Redesigning a minibinder for a cyanobacterial RCK C-terminal domain

The target was an RCK C-terminal domain-containing protein from Cyanophyceae.

Target sequence: MWEYVTIDHQTVLVTEYNIEAGDTLKGLILAEIAYGYGVVTILYQKPPNESKLMPSDDIKLAVGDRLIVLATINGLKRIENGEIKQPTWQIMIESAPSEYAIFQGANEIVGISGCSINQARELMNNLPGILPKPLYKHQAQRLLITLKKAFVKARLIINN

Starting binder sequence: MEFDELIEEAIDYAEEHLPDEEVRRLFLRFFKIVFRLNPNMSKEELKEFVERFKDAFDMIADGQ

In silico complex, binder last:
């Protein structure tokens, strides 16, 4: 029996989620299901023997993947209908002071946003520039903090 | 660290940082999964897990 709590009109629970053929989640990264559906992965398993606790946000889901998630009932229902929240936060990368900062910035962008390493490297080598995809609020905030630690200057681009 | 010691620290840390009893019960479910997969977890890893749980729960509660 799975544990659950109800807070502020939401039921939050721990449950298994298995990626089936035709699953709405196939091809999304863990960040997207966390922020777009409210389904946070605490354990990622790729049969037969791969298991990752507190997995990286950039892992892409494939058929046969098995998850243990912290989720809302509403989020699980939205998955059934494909009703993902859209990311709307744009980030500008302004400058990096060294080749090392460029390298670290590209790695952080990949790990947090799921952009390809080629896209991230192209951006970091042609500063200033805008990330090739918008991010969710918490995703963007996390990226800004991590980039700052690597001495990469970046900011949110506010629409209006 | 032995399971008994680790679970006592997890309970103590959960009581300090997770005031709602139902949320603490949910956390202990997470902890049991984490320990099963990483039985030699250090105290530092435990704190990281509790922080990750708190961040995930806060994100879900705040975003919806």
């Amino acid at each position: 029996m799975w544990e659950y709590v109800t807070i502020d009109h939401q039921t939050v629970l721990v449950t298994e989620y298995n990626i089936e053929a035709g699953d709405t989640l196939k091809g999304l990264i863990l960040a997207e299901i966390a922020y777009g559906y409210g389904v946070v992965t605490i354990l990622y398993q790729k049969p037969p023997n791969e298991s990752k606790l507190m997995p990286s946000d950039d892992i892409k889901l494939a058929v046969g993947d098995r998850l243990i998630v912290l989720a809302t009932i509403n989020g699980l229902k939205r998955i059934e209908n494909g009703e993902i929240k859209q990311p709307t936060w744009q980030i500008m990368i302004e400058s990096a002071p060294s080749e090392y900062a460029i390298f670290q910035g590209a790695n952080e962008i990949v790990g947090i946003s799921g952009c390809s390493i080629n896209q991230a490297r192209e951006l970091m080598n042609n500063l200033p520039g805008i990330l090739p995809k918008p991010l969710y609020k918490h995703q963007a905030q996390r990226l800004l903090i991590t980039l700052k630690k690597a001495f990469v200057k970046a900011r949110l681009i506010i629409n209006n | 660290m032995e399971f008994d010691e680790l679970i006592e620290e997890a309970i103590d840390y959960a009581e300090e940082h997770l005031p709602d009893e139902e949320v603490r019960r949910l956390f202990l479910r997470f902890f049991k999964i984490v320990f099963r997969l990483n039985p030699n977890m250090s105290k530092e890893e435990l704190k990281e897990f509790v922080e990750r749980f708190k961040d995930a729960f806060d994100m879900i509660a705040d975003g919806q």

Every structure described here, and every gain, loss or lack of change in binding, came from computation and was not measured.

1. Lysine in place of the binder's Arg25 and asparagine in place of Phe30 were evaluated together, and the predicted effect on binding was neutral. Both positions lay in helix 2. Arg25 had only grazed the target's Glu3, and lysine made no lasting contact. Phe30 had rested against the target's Val14 and Ile42, whereas the smaller asparagine kept only Val14. Elsewhere, the binder's Phe49 picked up Ile42 and its Arg52 formed a salt bridge with the target's Asp57, which may have offset the losses. The starting design remained the parent sequence.

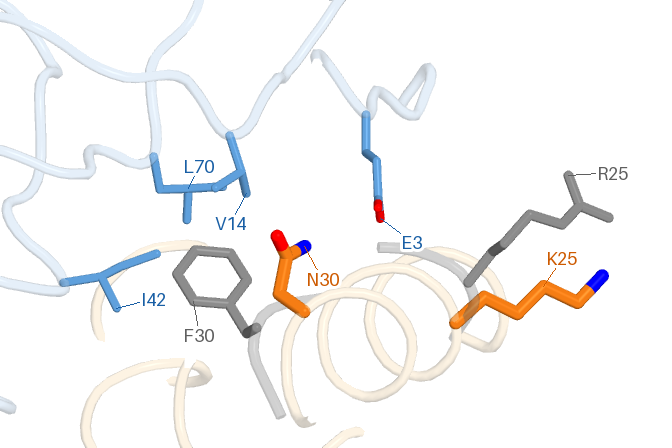
Positions 25 and 30 changed to lysine and asparagine near the target's Glu3, Val14, Ile42 and Leu70, with old side chains in gray, new ones in orange and target residues in blue. Each close-up shows one of several predicted models, with close polar atoms joined by dashes; some don't hold up in repeat predictions, and the text doesn't count them.

2. As for isoleucine in place of Val23 and proline in place of Leu37, the binder ended up with about the same predicted affinity. Position 23 brushed the target's Ile7 with either side chain. Proline, at the far end of helix 2, gave up the leucine's contact with the target's Leu43, suggesting that this contact was dispensable here. Neither substitution was kept.

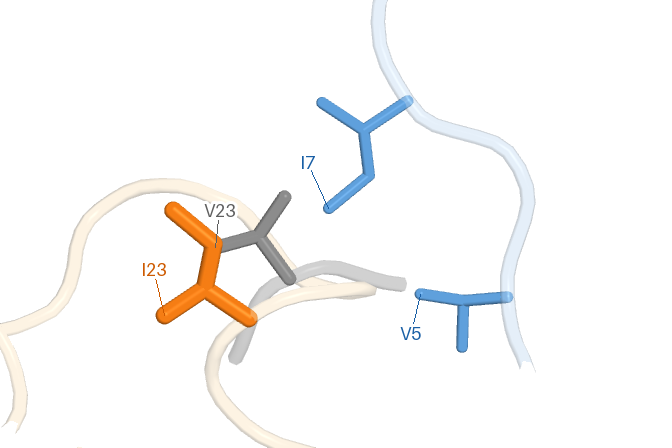
Isoleucine in place of Val23, beside the target's Val5 and Ile7.

3. With serine in place of Asp62, computed binding stayed put. The aspartate, late in helix 3, had made only glancing contact with the target's His138, and serine made no steady contact at all. The position seemed to contribute little, and the parent sequence was unchanged.

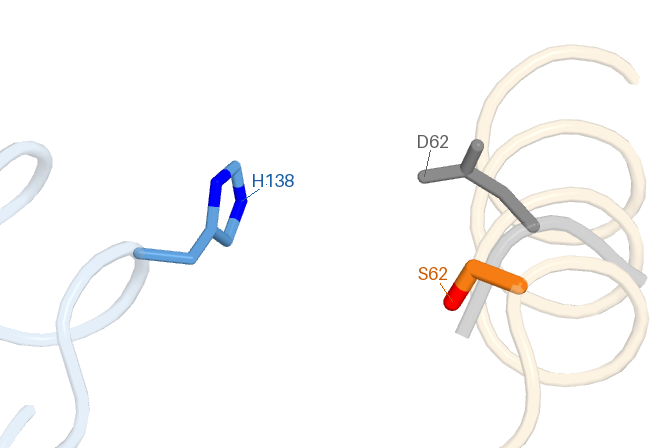
Serine in place of Asp62, near the target's His138.

4. Introducing isoleucine in place of Met59 and valine in place of Ile60 increased the binder's predicted affinity. In helix 3, Ile59 retained the methionine's contacts with the target's Ala34, Tyr35 and Val40 but let go of His138. Val60, although smaller than isoleucine, added the target's Val12 and Ala71 to the existing Val40 and Leu70. Compact, branched side chains may have let the helix settle more closely against this hydrophobic surface, though the two contributions could not be separated. This variant became the parent sequence.

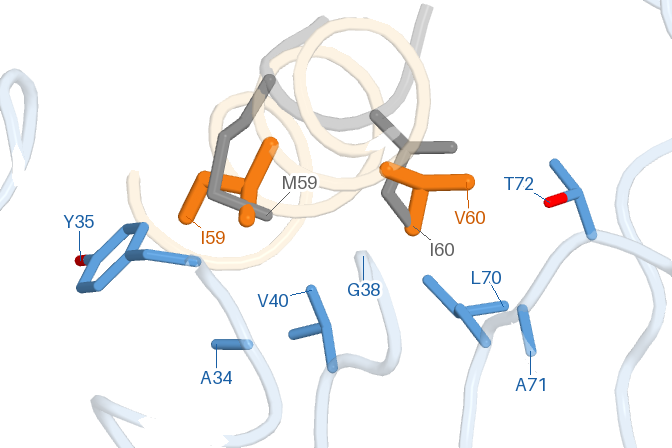
Isoleucine in place of Met59 and valine in place of Ile60, among the target's Ala34, Tyr35, Val40, Leu70 and Ala71.

5. When serine went in place of Asp20 and tyrosine in place of Val23, the prediction was looser binding. Serine lost the faint contact that the loop aspartate had made with the target's Ile7, while tyrosine leaned on Ile7 just as valine had. Farther away, the binder's Arg52 lost a hydrogen bond to the backbone of the target's Pro55. These small shifts did not clearly explain the decline, and both substitutions were dropped.

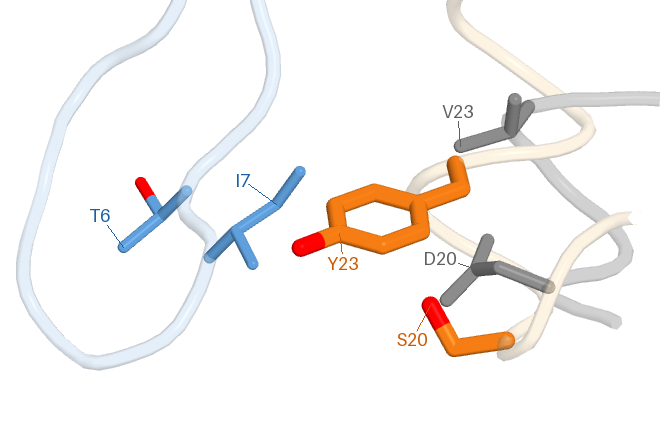
Serine in place of Asp20 and tyrosine in place of Val23, near the target's Thr6 and Ile7.

6. Here tyrosine in place of Asn38 kept modelled binding steady. The asparagine, in the loop after helix 2, had no stable partner on the target. Tyrosine reached the target's Leu43 and Leu53 and formed hydrogen bonds with Ser51 and the Leu53 backbone, while the binder's Ile59 slipped away from the target's Ala34. The added contacts brought no clear benefit, so the parent sequence stood.

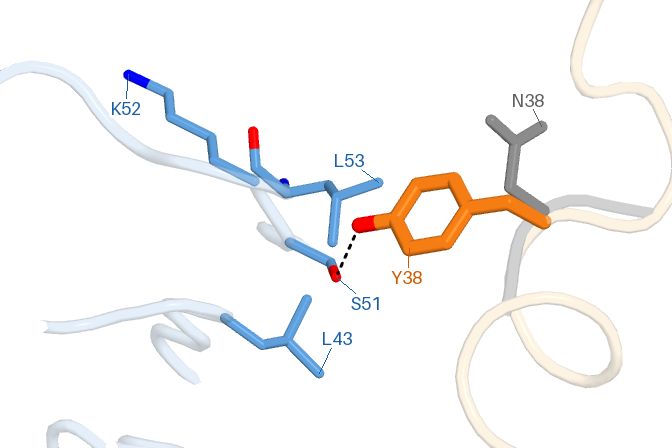
Tyrosine in place of Asn38 near the target's Leu43, Ser51 and Leu53, with the old binder overlaid on the new pose.

7. Lysine in place of Leu26 and asparagine in place of Gly63 were assessed as a pair, and the computed verdict was unfavorable. In the parent sequence, Leu26 of helix 2 lay against the target's Glu3, Val5 and Val14, and the backbone of Gly63, near the binder's C-terminus, hydrogen-bonded to the target's Arg78. The variant could not be placed reliably on the target, so its contacts were unknown. A charge beside the two valines could have been costly, as could the loss of glycine's flexibility. Neither change was kept.

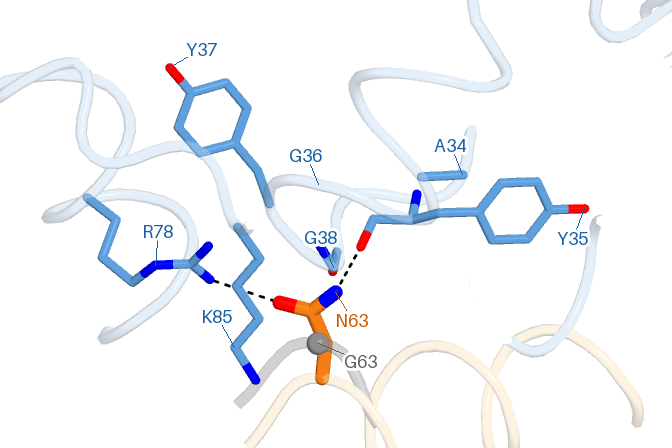
Asparagine in place of Gly63, shown with the target's Ala34, Tyr35, Arg78 and Lys85.

8. As for glutamate in place of Asp20 and glutamine in place of Arg29, the binder was expected to bind about as well as before. Glutamate skimmed the target's Ile7 much as aspartate had. In helix 2, glutamine gave up the arginine's salt bridge with the target's Glu3, but it hydrogen-bonded to the backbone of Met1 and Glu3 and nestled against Trp2 and Glu3. One set of polar interactions appeared to stand in for another, and the parent sequence was retained.

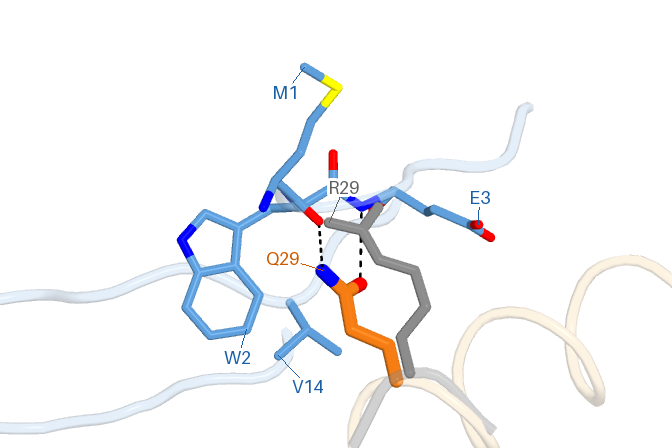
Glutamine in place of Arg29 beside the target's Met1, Trp2 and Glu3, with the old binder overlaid on the new pose.

9. With tyrosine in place of Arg52, predicted binding went up. From helix 3, the arginine had lain along the target's Met54 and hydrogen-bonded to the backbone of Met54 and Pro55. Tyrosine stayed against Met54, added Ile42, and made its hydrogen bond to the backbone of Thr41 instead. The binder's Glu48 and Phe49 also gained contacts, with Met54 and Ile42 respectively. An aromatic ring with a polar tip probably suited this site, where hydrophobic side chains flanked an accessible stretch of backbone. The variant became the parent sequence.

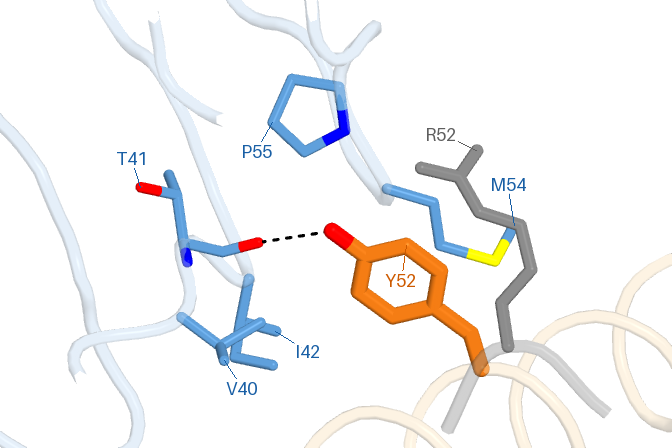
Tyrosine in place of Arg52, among the target's Val40, Thr41, Ile42, Met54 and Pro55.

10. Introducing histidine in place of the new Tyr52 decreased the computed affinity. Histidine still touched the target's Met54 but lost both Ile42 and the hydrogen bond to the Thr41 backbone. A ring alone was apparently not enough, and tyrosine's longer reach and hydroxyl group probably mattered. Tyr52 stayed.

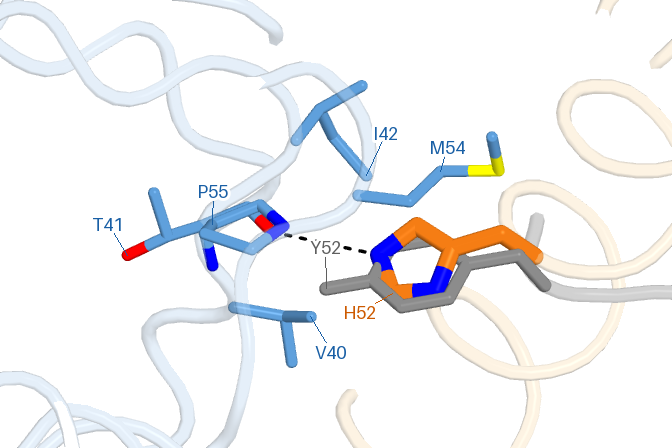
Histidine in place of Tyr52, near the target's Thr41, Ile42 and Met54.

11. When asparagine went in place of Phe30 and arginine in place of Glu48, the models showed tighter binding. Asn30 kept the target's Val14 but lost the phenylalanine's contacts with Ile42 and Ile68. Arg48, in helix 3, lay against the target's Met54 as glutamate had. The contacts did not account for the gain. Asn30 had earlier been part of a neutral pair, but with a different partner and parent sequence, so the credit could not be assigned to Arg48. Both substitutions were carried forward.

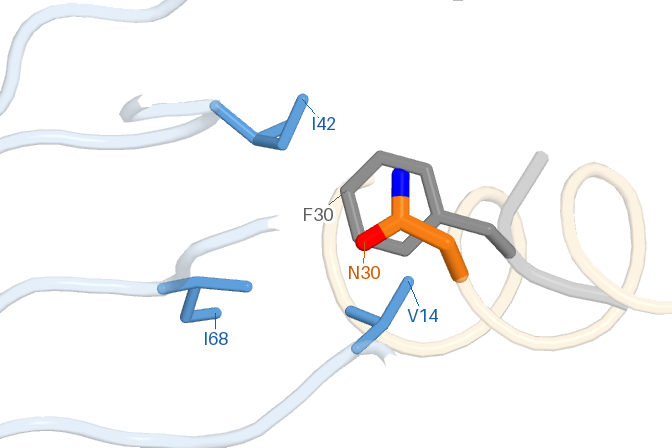
Asparagine in place of Phe30, facing the target's Val14, Ile42 and Ile68.

12. Here serine in place of Leu37 left predicted binding level. Despite its size, serine maintained the contact with the target's Leu43, and the binder's neighboring Asn38 came up against the target's Leu53. The end of helix 2 did not seem to need a large hydrophobic residue. The parent sequence kept its leucine.

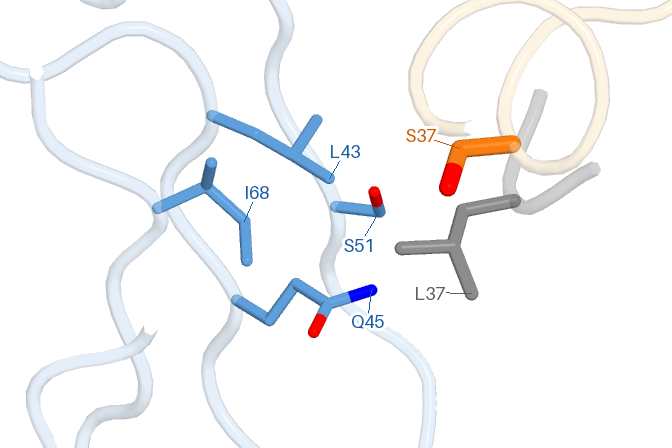
Serine in place of Leu37, near the target's Leu43, Gln45, Ser51 and Ile68.

13. Threonine in place of Leu37 was also evaluated, and the computed effect was neutral. It met the target's Leu43 just as leucine had. Together with the serine and proline variants, this pointed to a tolerant position, and the substitution was not adopted.

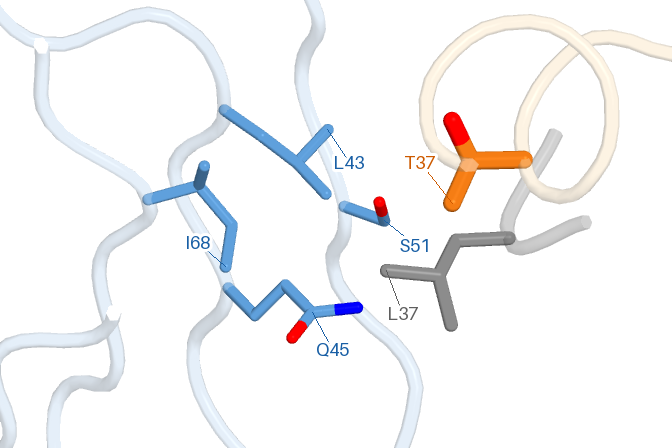
Threonine in place of Leu37, near the target's Leu43, Gln45, Ser51 and Ile68.

14. As for tyrosine in place of Arg25 and alanine in place of Ile33, predicted binding ended up about where it had been. Arg25 had formed a salt bridge with the target's Glu3 in this parent sequence, whereas tyrosine only brushed Glu3 and Val5. Alanine lost the isoleucine's marginal contact with the target's Ile68. Neither of these helix 2 interactions appeared essential, and the parent sequence did not change.

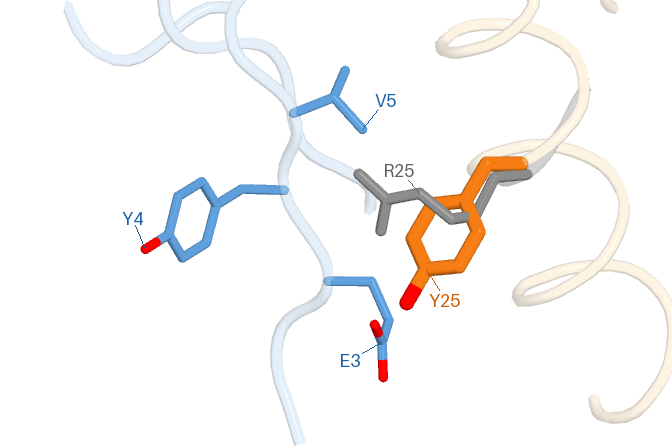
Tyrosine in place of Arg25, beside the target's Glu3, Tyr4 and Val5.

15. With aspartate in place of Phe53, modelled binding went down sharply. The phenylalanine had extended from helix 3 onto the target's Val14 and Leu70, and aspartate managed only a light touch on Ile42. The likely cause was the exchange of a large nonpolar ring for a short, charged group, which is costly to bury among hydrophobic residues. New contacts from the binder's Asp62 and Gln64, to the target's His138 and Thr72 respectively, did not compensate. Phe53 was retained.

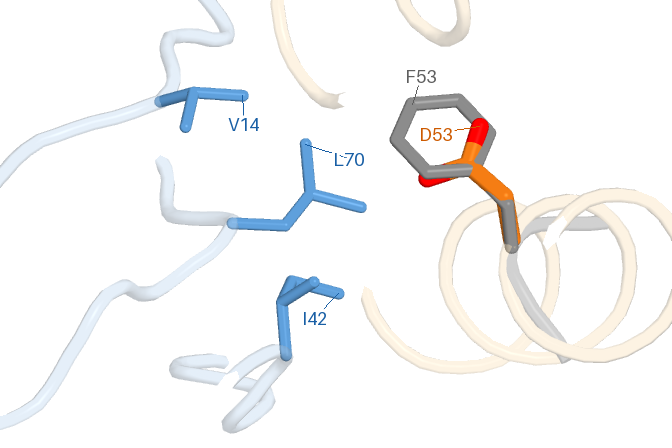
Aspartate in place of Phe53, facing the target's Val14, Ile42 and Leu70.

16. Introducing tyrosine in place of Asn38 into the current parent sequence increased its predicted affinity. Asparagine had just grazed the target's Leu43, while tyrosine settled against both Leu43 and Leu53. The binder's Ile33 and Leu37 gained contacts with the target's Trp2 and Ile68 respectively, although its Val34 lost Leu53. The same substitution had been neutral in variant 6, despite making hydrogen bonds there. Covering the two leucines may therefore have paid off only alongside the intervening changes at positions 30, 48 and 52. Tyr38 was kept.

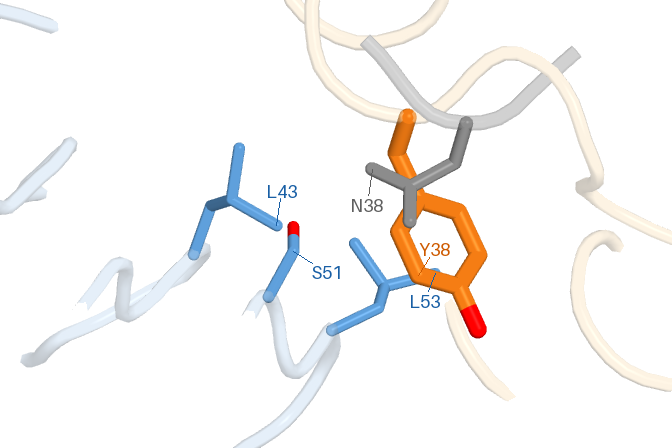
Tyrosine in place of Asn38, beside the target's Leu43, Ser51 and Leu53.

That variant was the best overall, carrying Asn30, Tyr38, Arg48, Tyr52, Ile59 and Val60. It was predicted to bind far better than the starting design, and its interface was modelled with confidence.

Final binder sequence: MEFDELIEEAIDYAEEHLPDEEVRRLFLRNFKIVFRLYPNMSKEELKRFVEYFKDAFDIVADGQ

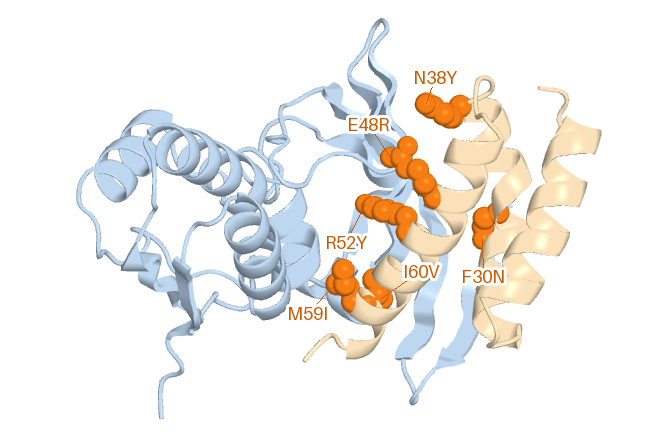
The final complex, with the target in pale blue, the binder in pale orange and the side chains that differ from the start as orange spheres.

For this target, the predictions favored a binder that covered the hydrophobic faces of its strands, chiefly with helix 3. That meant a large nonpolar residue at binder position 53, where phenylalanine met the target's Val14, Ile42 and Leu70, flanked by the binder's Phe49 and Phe57, which made broad contacts but were never varied. At position 52 they favored tyrosine, spanning the target's Met54 and the Thr41 backbone. The compact, branched pair Ile59 and Val60 suited the area around the target's Tyr35, Val40 and Leu70. Tyr38 over the target's Leu43 and Leu53 helped in the later background, and Asn30 and Arg48 were supported only as a pair.

The predictions argued most strongly against aspartate at binder position 53, and also against histidine at 52. Lys26 with Asn63, and Ser20 with Tyr23, were unfavorable combinations, so keeping the original residues there, particularly the well-engaged Leu26, was the safer choice. Positions 25, 29, 33, 37 and 62 tolerated the changes tried, and the salt bridges to the target's Glu3 each appeared replaceable.